Biochemist: The target is a bacterial DUF6922 domain-containing protein, with this sequence: MSTSDKELIHQFSDYLFWDVDRTNLDTERSKVYIIDRVLSHGMLSDWFLIKKIYGNKSIRDVALNLRYLDKYALAFCSAYFGEPIQHFRCYTHTQSNPGHWNY

The starting nanobody, numbered sequentially like the target, is: QVQLVESGGSLVQPGGSLRLSCAASGRTSSIAAMGWFRQAPGKEREFVAAIRWFFGITNYADSAKGRFTLSRDNTKNTVYLQMNSLKPDDTAVYYCAAQVYSISSGRLTLYDYWGQGTQVTVSS

Modelled complex:
């Protein structure tokens, strides 16, 4: 959690961390938060960055336990990690007030 | 809250081109997707194109494929719809739409927002 850690955090897309001060993020302590945000609305470059920081196993474990992934992120994670879609926590949860368009 | 403002609607000849813009303001950092729908007189609103922030995935209605291109400007939370080879059937009010994440009781939920629309008329 060093100077290089802060450099990695600055490489993420500026819009991802809209509810926090980016300078307060820590790749270890904020792992679940960072992975969640990349899988919710991160760009492909953000995905490659979490792969570099955390590795596939850590990302998979976090993704399996997230309460919500939209259908594109869920399909991507299922295919990428080779996990049946039914293993994801978000598959069995219903969100109140989902958006009515799904494209 | 998010507000969406469309611009660029105009009268144009068949075969012509037009570029629509939609600028988002307000709590824009949590936008998950933006897109365009259209409604011709006497018809239901129909999907045209959308871009998701997740990996920049774009989707187009069959009527738009090959003629329309959706792009976004991350720095301004603005999306553009470049419409080429316009036909009279493309005449409609074009609405910008956005899906926006909100945190309520520790949960992310998606909310839809709509613009007021911009008129596109394709006529000789």
């Amino acid at each position: 959690m060093s100077t290089s850690d802060k450099e990695l955090i600055h490489q993420f897309s500026d819009y991802l961390f809209w509810d926090v001060d980016r300078t307060n993020l820590d790749t270890e302590r904020s792992k679940v938060y960072i992975i969640d945000r990349v899988l919710s609305h991160g760009m492909l470059s953000d995905w490659f960055l979490i792969k570099k920081i955390y590795g596939n196993k850590s990302i998979r474990d976090v993704a399996l336990n997230l309460r919500y992934l939209d259908k594109y992120a869920l399909a991507f994670c299922s295919a990428y990690f080779g996990e049946p879609i039914q293993h994801f926590r978000c598959y069995t949860h219903t969100q109140s007030n989902p958006g009515h368009w799904n494209y | 809250q998010v507000q969406l403002v469309e611009s660029g609607g105009s009268l144009v000849q068949p075969g012509g081109s037009l570029r629509l813009s939609c600028a988002a303001s307000g709590r824009t950092s949590s936008i998950a997707a933006m897109g365009w729908f259209r409604q011709a007189p006497g018809k239901e609103r129909e999907f045209v194109a959308a871009i998701r922030w997740f990996f920049g995935i774009t989707n187009y209605a069959d009527s738009a494929k090959g003629r329309f291109t959706l792009s976004r400007d991350n720095t301004k939370n603005t999306v553009y719809l470049q419409m080429n080879s316009l036909k009279p059937d493309d005449t409609a009010v074009y609405y910008c739409a956005a899906q926006v994440y909100s945190i309520s009781s520790g949960r992310l939920t998606l909310y839809d927002y709509w613009g007021q629309g911009t008129q596109v008329t394709v006529s000789s």

Structural biologist: Every structure here, and every gain, loss or lack of change, is a computational estimate rather than a measurement.

Biochemist: The first trial changes the binder's Ile31 to Gln and Phe55 to Thr. What happens?

Structural biologist: The modelled interaction gets much weaker, so the starting design remains the baseline. In CDR2, Phe55 lies against the target's Met43, Leu44, Trp47 and Phe76, and makes a backbone hydrogen bond with Gly42. Ile31, in CDR1, only grazes the target's His41. The variant has no reliable pose, but I suspect that threonine is too small and polar for the greasy patch around Phe55.

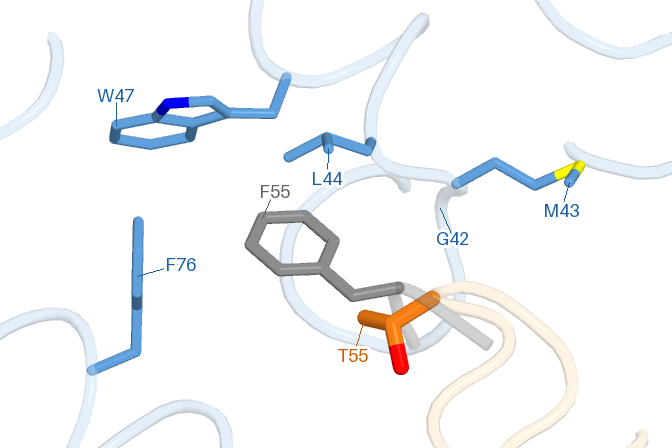
Phe55 to Thr beside the target's Met43, Leu44, Trp47 and Phe76, with the old side chain gray, the new one orange and target residues blue. The close-ups each come from a single predicted structure, whose polar contacts are dashed; only those that persist from model to model count as bonds in the text.

Biochemist: What about Phe54 to Ile with Asp112 to Ala?

Structural biologist: That is a poorer predicted binder, with an uncertain placement. Phe54 in CDR2 normally packs against the target's Leu39, Tyr72, Ala73 and Phe76. Asp112 in CDR3 contacts the target's Gly99 and hydrogen bonds to His100. Losing either the aromatic ring or the carboxylate could be responsible.

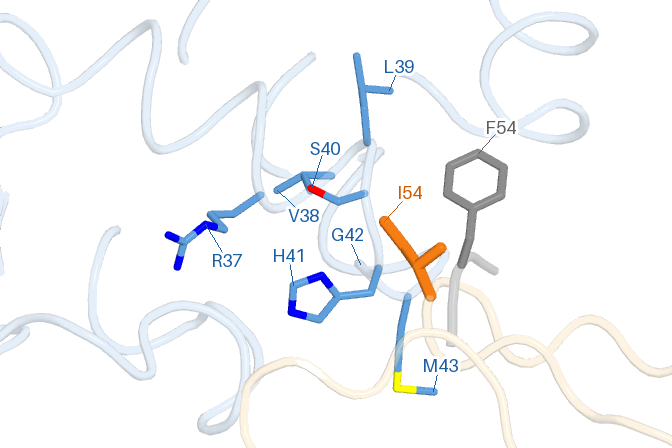
Phe54 to Ile near the target's Leu39, Ser40 and His41.

Biochemist: And introducing charges, with Ser29 to Glu and Thr109 to Arg?

Structural biologist: The modelled interaction is essentially unchanged, and the baseline stays. Glu29 in CDR1 rests on the target's Trp18, as serine does. In CDR3, Thr109 brushes the target's Ser96, while arginine finds no lasting partner. The binder's Asn59 adds packing on the target's Tyr72, but neither new charge forms a salt bridge.

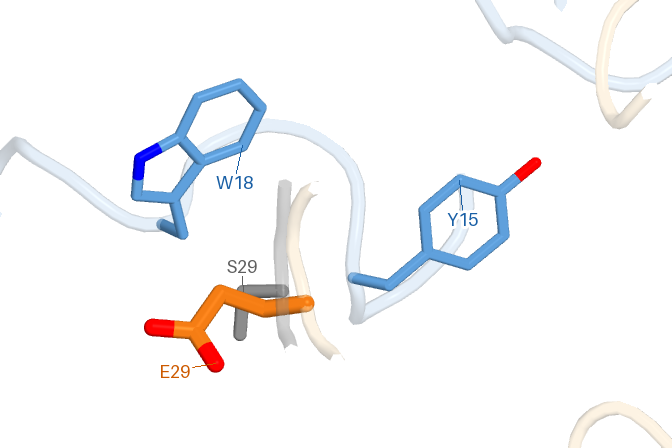
Ser29 to Glu beside the target's Tyr15 and Trp18.

Biochemist: Suppose we change Phe55 to Ile and Tyr101 to Leu.

Structural biologist: We get a far poorer predicted binder that cannot be placed with confidence. The baseline has Phe55 on the hydrophobic patch around the target's Trp47, and CDR3's Tyr101 against the target's Tyr68. Both replacements are hydrophobic, so the size and flat face of at least one ring may matter.

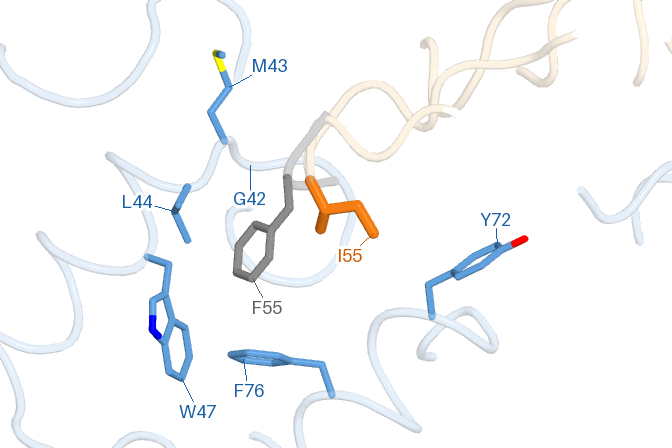
Phe55 to Ile with the target's Met43, Leu44, Trp47 and Phe76.

Biochemist: How do Ile31 to Arg and Arg107 to Asp fare?

Structural biologist: The modelled interaction weakens, and the pose becomes uncertain. Ile31 makes only glancing contact with the target's His41, and Arg107 in CDR3 has no steady partner, so the old contacts don't explain the loss.

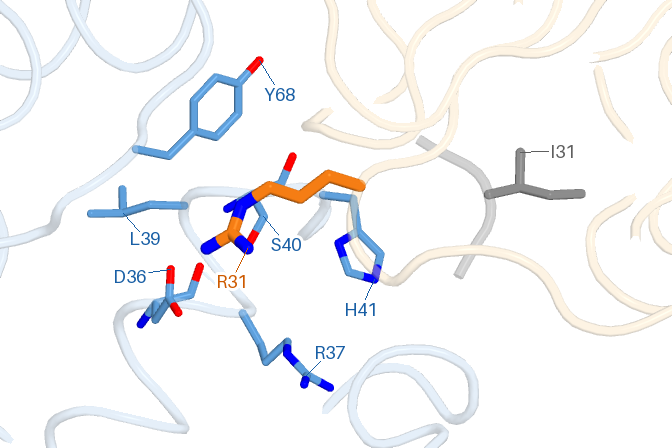
Ile31 to Arg near the target's Arg37, Ser40 and His41.

Biochemist: Within CDR3, what about Tyr101 to Met and Ile103 to Asn?

Structural biologist: This is a poorer predicted binder, lacking a dependable pose. Ile103 has no consistent contact to lose, whereas Tyr101 leans on the target's Tyr68. A flexible methionine may be a poor substitute for that ring, though asparagine could also disturb the loop.

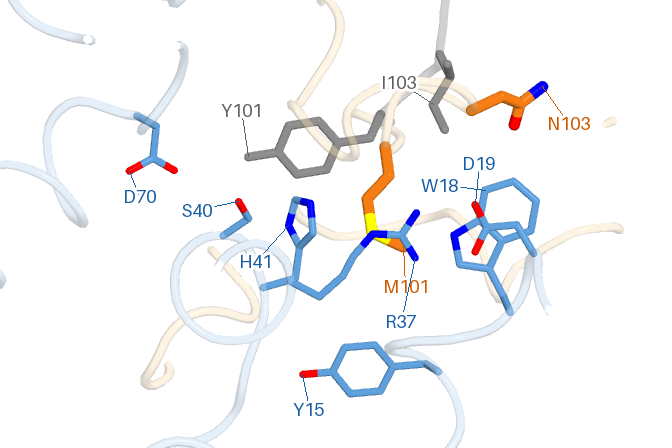
Tyr101 to Met and Ile103 to Asn near the target's Trp18, Arg37 and His41.

Biochemist: Next come Ser29 to Thr and Thr109 to Ile.

Structural biologist: The modelled interaction gets stronger, and this becomes the baseline. Residue 29 moves from the target's Trp18 to Tyr15, and residue 109 skims Asn97 instead of Ser96. The binder's Tyr101 gives up the target's Tyr68 for a hydrogen bond to the Ser40 backbone, Leu108 reaches the target's Arg37, and Asn59 packs on the target's Tyr72. The benefit may come from this resettling of the loops, but I cannot assign it to either change.

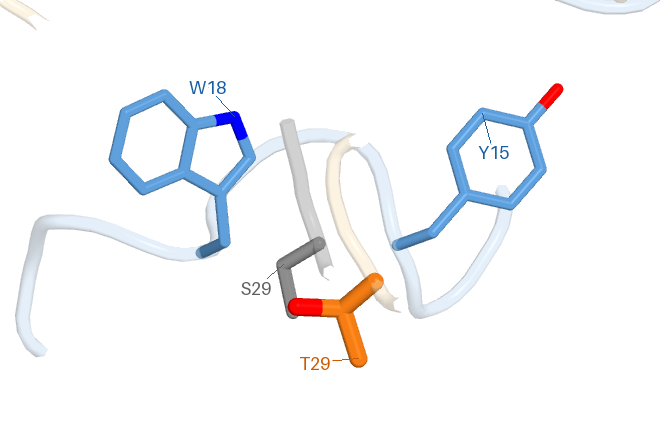
Ser29 to Thr beside the target's Tyr15 and Trp18.

Biochemist: From there, what do Ser30 to Thr and Phe54 to Ile do?

Structural biologist: They make a much poorer predicted binder, with no trustworthy pose. Ser30 in CDR1 touches the target's Trp18 in the baseline, and Phe54 sits among Leu39, Tyr72, Ala73 and Phe76. Isoleucine at 54 has now accompanied a loss with different partner changes, which suggests that it fills the site less well.

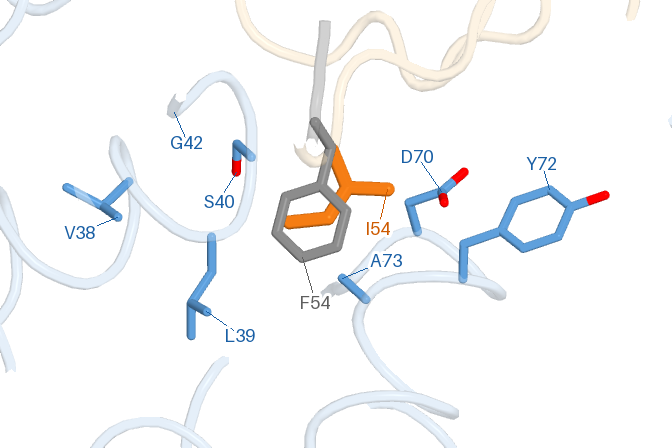
Phe54 to Ile with the target's Leu39, Tyr72 and Ala73.

Biochemist: And Arg52 to Ser together with Leu108 to Tyr?

Structural biologist: The modelled interaction weakens sharply, leaving the binder's position unclear. Arg52 in CDR2 forms a salt bridge with the target's Asp70 and packs on Tyr72, and serine has neither the charge nor the reach for that. Tyrosine might also be too bulky where CDR3's Leu108 meets the target's Arg37.

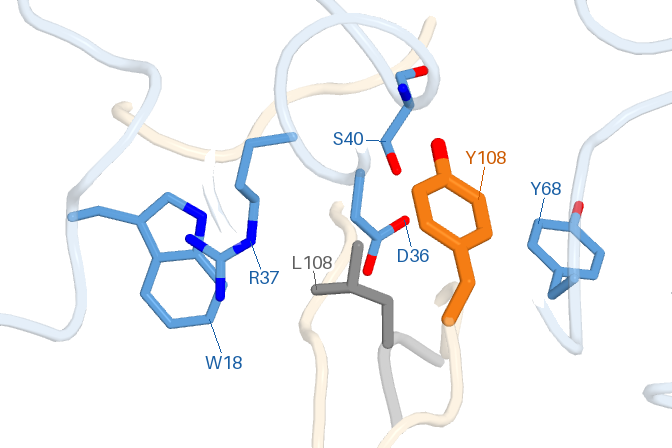
Leu108 to Tyr near the target's Trp18, Arg37 and Tyr68.

Biochemist: What comes of Ala32 to Ile and Leu108 to Val?

Structural biologist: This is a better predicted binder, and both changes are carried forward. In CDR1, Ala32 hardly reaches the target's His41, but isoleucine packs on Tyr68. Residue 108 leaves the target's Arg37 for Arg67, Tyr68 and Thr94, and forms backbone hydrogen bonds with His93 and Gln95. Valine favors an extended backbone, which may help CDR3 pair with the target's strand there.

Elsewhere, the binder's Thr29 shifts from the target's Tyr15 to Trp18, Ile31's backbone bonds to His41, and Arg52 packs against Asp70. The binder's Ser30 and Trp53 lose contact with Trp18 and Tyr15, respectively.

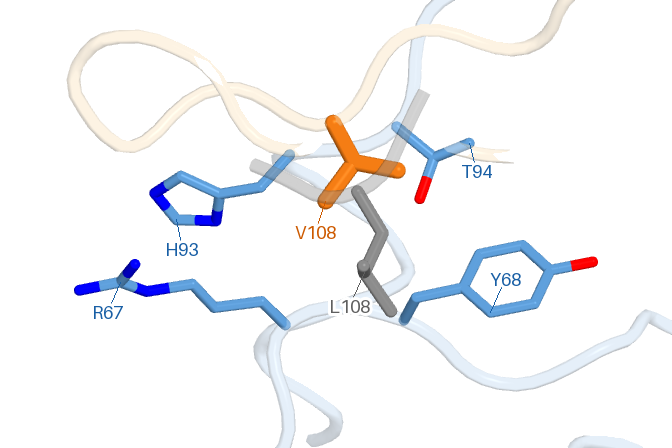
Leu108 to Val with the target's Arg67, Tyr68, His93 and Thr94.

Biochemist: On that baseline, how about Ala33 to Phe and Arg52 to Lys?

Structural biologist: The modelled interaction is far weaker, and no clear pose emerges. Ala33 in CDR1 just touches the target's Trp101, so a phenyl ring could crowd it. Lysine keeps the charge that pairs with the target's Asp70, but lacks arginine's flat guanidinium group, which may suit the neighboring Tyr72. Either could be at fault.

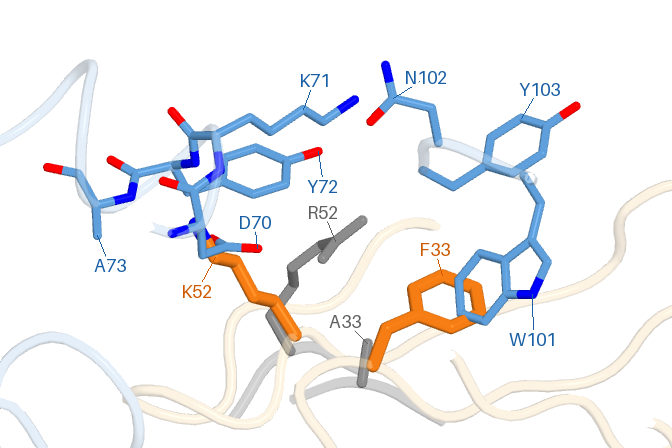
Arg52 to Lys and Ala33 to Phe with the target's Asp70, Tyr72 and Trp101.

Biochemist: What if it is Arg52 to Glu, with Phe55 to Ile?

Structural biologist: The result is a much poorer predicted binder whose placement is unresolved. Glutamate would face the target's Asp70 with a like charge, replacing a salt bridge with probable repulsion. Isoleucine also removes the ring that covers the target's Met43, Leu44, Trp47 and Phe76.

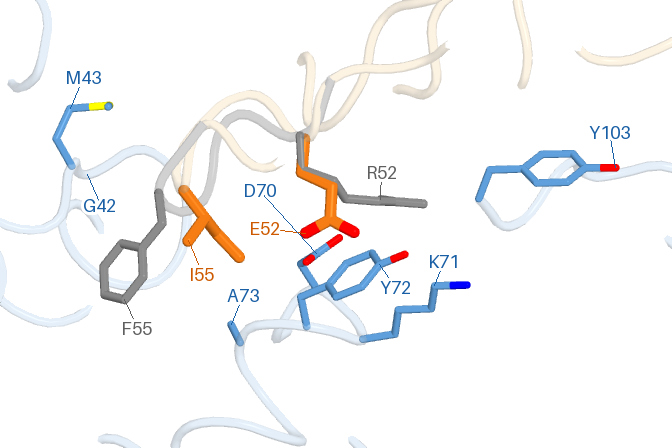
Phe55 to Ile and Arg52 to Glu near the target's Met43, Asp70 and Tyr72.

Biochemist: How does the design take Phe54 to Trp and Gly56 to Ser?

Structural biologist: The modelled interaction gets weaker. Tryptophan keeps phenylalanine's partners and adds the target's Asp70, while Ser56 loses glycine's faint contact with the target's Met43. The binder's Phe55 comes off the target's Phe76, and its Tyr101 and Leu110 come off Tyr68. A larger ring, or a less flexible CDR2, may be nudging the neighbors out of place.

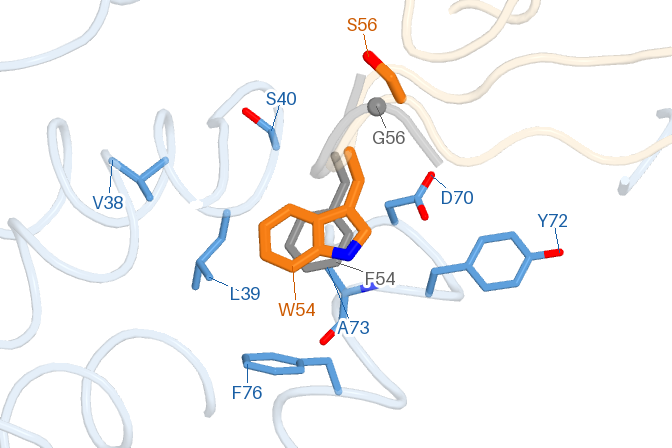
Phe54 to Trp and Gly56 to Ser with the target's Leu39, Asp70, Tyr72 and Phe76.

Biochemist: What about Ile57 to Val and Gln99 to Met?

Structural biologist: That pair gives a markedly poorer predicted binder, without a credible pose. Ile57 in CDR2 rests on the target's Tyr72, and valine is shorter. Gln99 in CDR3 packs on the target's His100 and Trp101, hydrogen bonding to His100 and the Trp101 backbone. Methionine is similar in size but has no amide, which may be the greater cost.

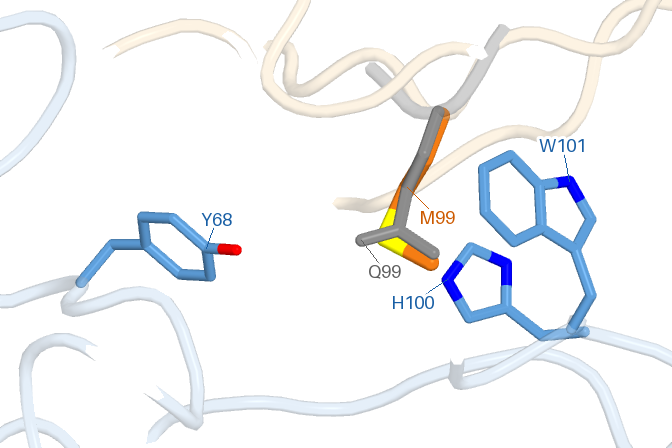
Gln99 to Met beside the target's Tyr68, His100 and Trp101.

Biochemist: And Gln99 to Glu with Asp112 to Glu?

Structural biologist: The modelled interaction gets much weaker, and the pose is in doubt. Both original residues hydrogen bond to the target's His100 and Trp101. Glutamate at 99 loses the amide's hydrogen donor, while at 112 it extends the side chain by a carbon. These look like mild changes, but the network probably needs precise geometry.

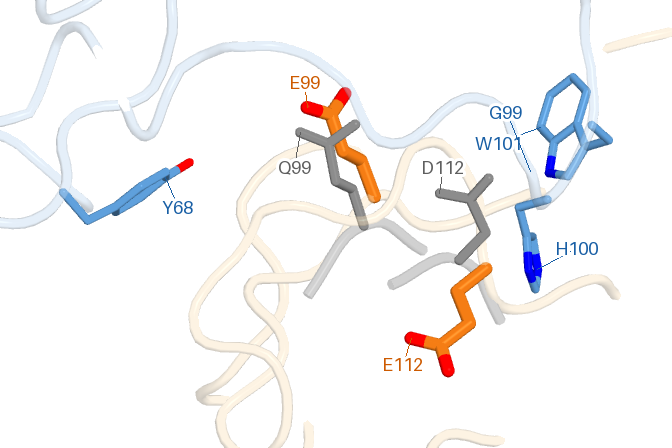
Asp112 to Glu and Gln99 to Glu with the target's Gly99, His100 and Trp101.

Biochemist: Take Thr29 to Asp and Phe54 to Leu.

Structural biologist: It is a far poorer predicted binder, with no settled placement. Aspartate puts a charge where Thr29 meets the target's Trp18, although glutamate there accompanied a neutral result earlier. I lean toward the loss of Phe54's ring beside the target's Tyr72 and Phe76 as the cause.

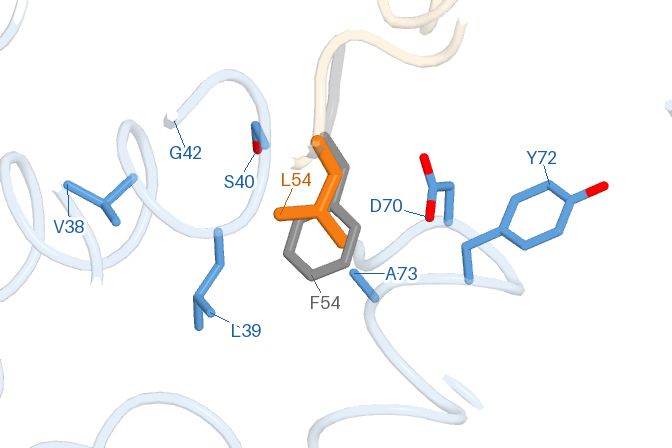
Phe54 to Leu with the target's Leu39, Tyr72 and Ala73.

Biochemist: What happens with Trp53 to Met and Ala98 to Thr?

Structural biologist: The modelled interaction strengthens, making this the new baseline. Met53 in CDR2 packs on the target's His41 as tryptophan does, and Thr98 in CDR3 grazes the target's Trp101 as alanine does. The binder's Arg52 loses its packing on the target's Asp70 but keeps the salt bridge, and Gln99 loses its hydrogen bond to the target's His100. These contacts don't account for the gain.

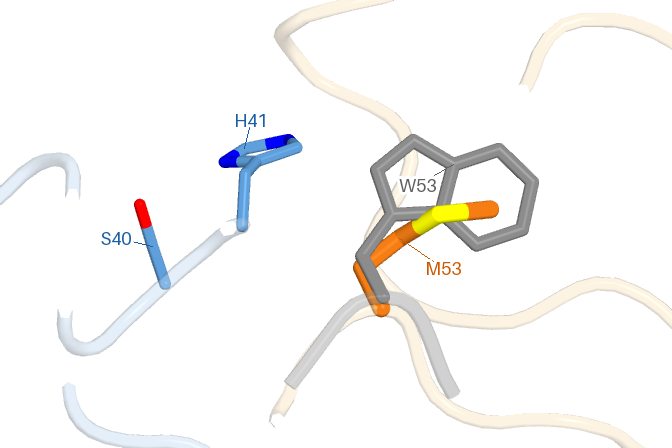
Trp53 to Met beside the target's Ser40 and His41.

Biochemist: And Gln99 to Ser with Tyr101 to Lys?

Structural biologist: Those yield a much poorer predicted binder with an unreliable pose, so the baseline stands. Serine is probably too short to reproduce Gln99's bond to the target's Trp101 backbone, and lysine replaces the ring lying against the target's Tyr68 with a flexible, charged chain.

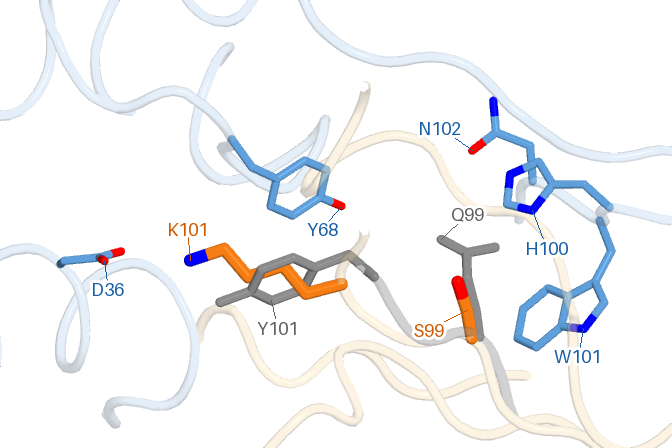
Tyr101 to Lys and Gln99 to Ser with the target's Tyr68, His100 and Trp101.

Biochemist: Which design comes out best overall?

Structural biologist: The one carrying Thr29, Ile32, Met53, Thr98, Val108 and Ile109. It is a far better predicted binder than the start, with a confidently modelled interface. Its sequence is: QVQLVESGGSLVQPGGSLRLSCAASGRTTSIIAMGWFRQAPGKEREFVAAIRMFFGITNYADSAKGRFTLSRDNTKNTVYLQMNSLKPDDTAVYYCATQVYSISSGRVILYDYWGQGTQVTVSS

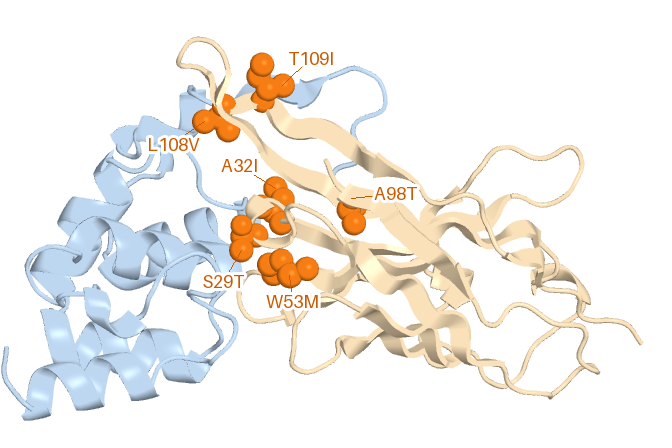
The final complex, with the target pale blue, the binder pale orange and side chains that differ from the start as orange spheres.

Biochemist: So what does this target want from a binder?

Structural biologist: Every change comes in a pair, so individual preferences are inferences. In CDR2, the predictions favor phenylalanines at 54 and 55 for the target's hydrophobic surface around Leu39, Trp47 and Phe76, and arginine at 52 for its Asp70. The target's Trp101 is enclosed by the binder's small Ala33 and its framework Phe37 and Trp114, while Gln99 and Asp112 supply hydrogen bonds to the target's His100 and Trp101 region.

Around the target's Tyr68, they favor the binder's Tyr101 along with aliphatic Ile32, Val108 and Leu110, with the CDR3 backbone paired to the target's Gln95. Binder positions 29, 53 and 109 appear to leave more room for variation.

They disfavor replacing the rings at binder positions 54, 55 and 101, adding bulk at 33 or 54, and exchanging Arg52, Gln99 or Asp112, even for close chemical relatives.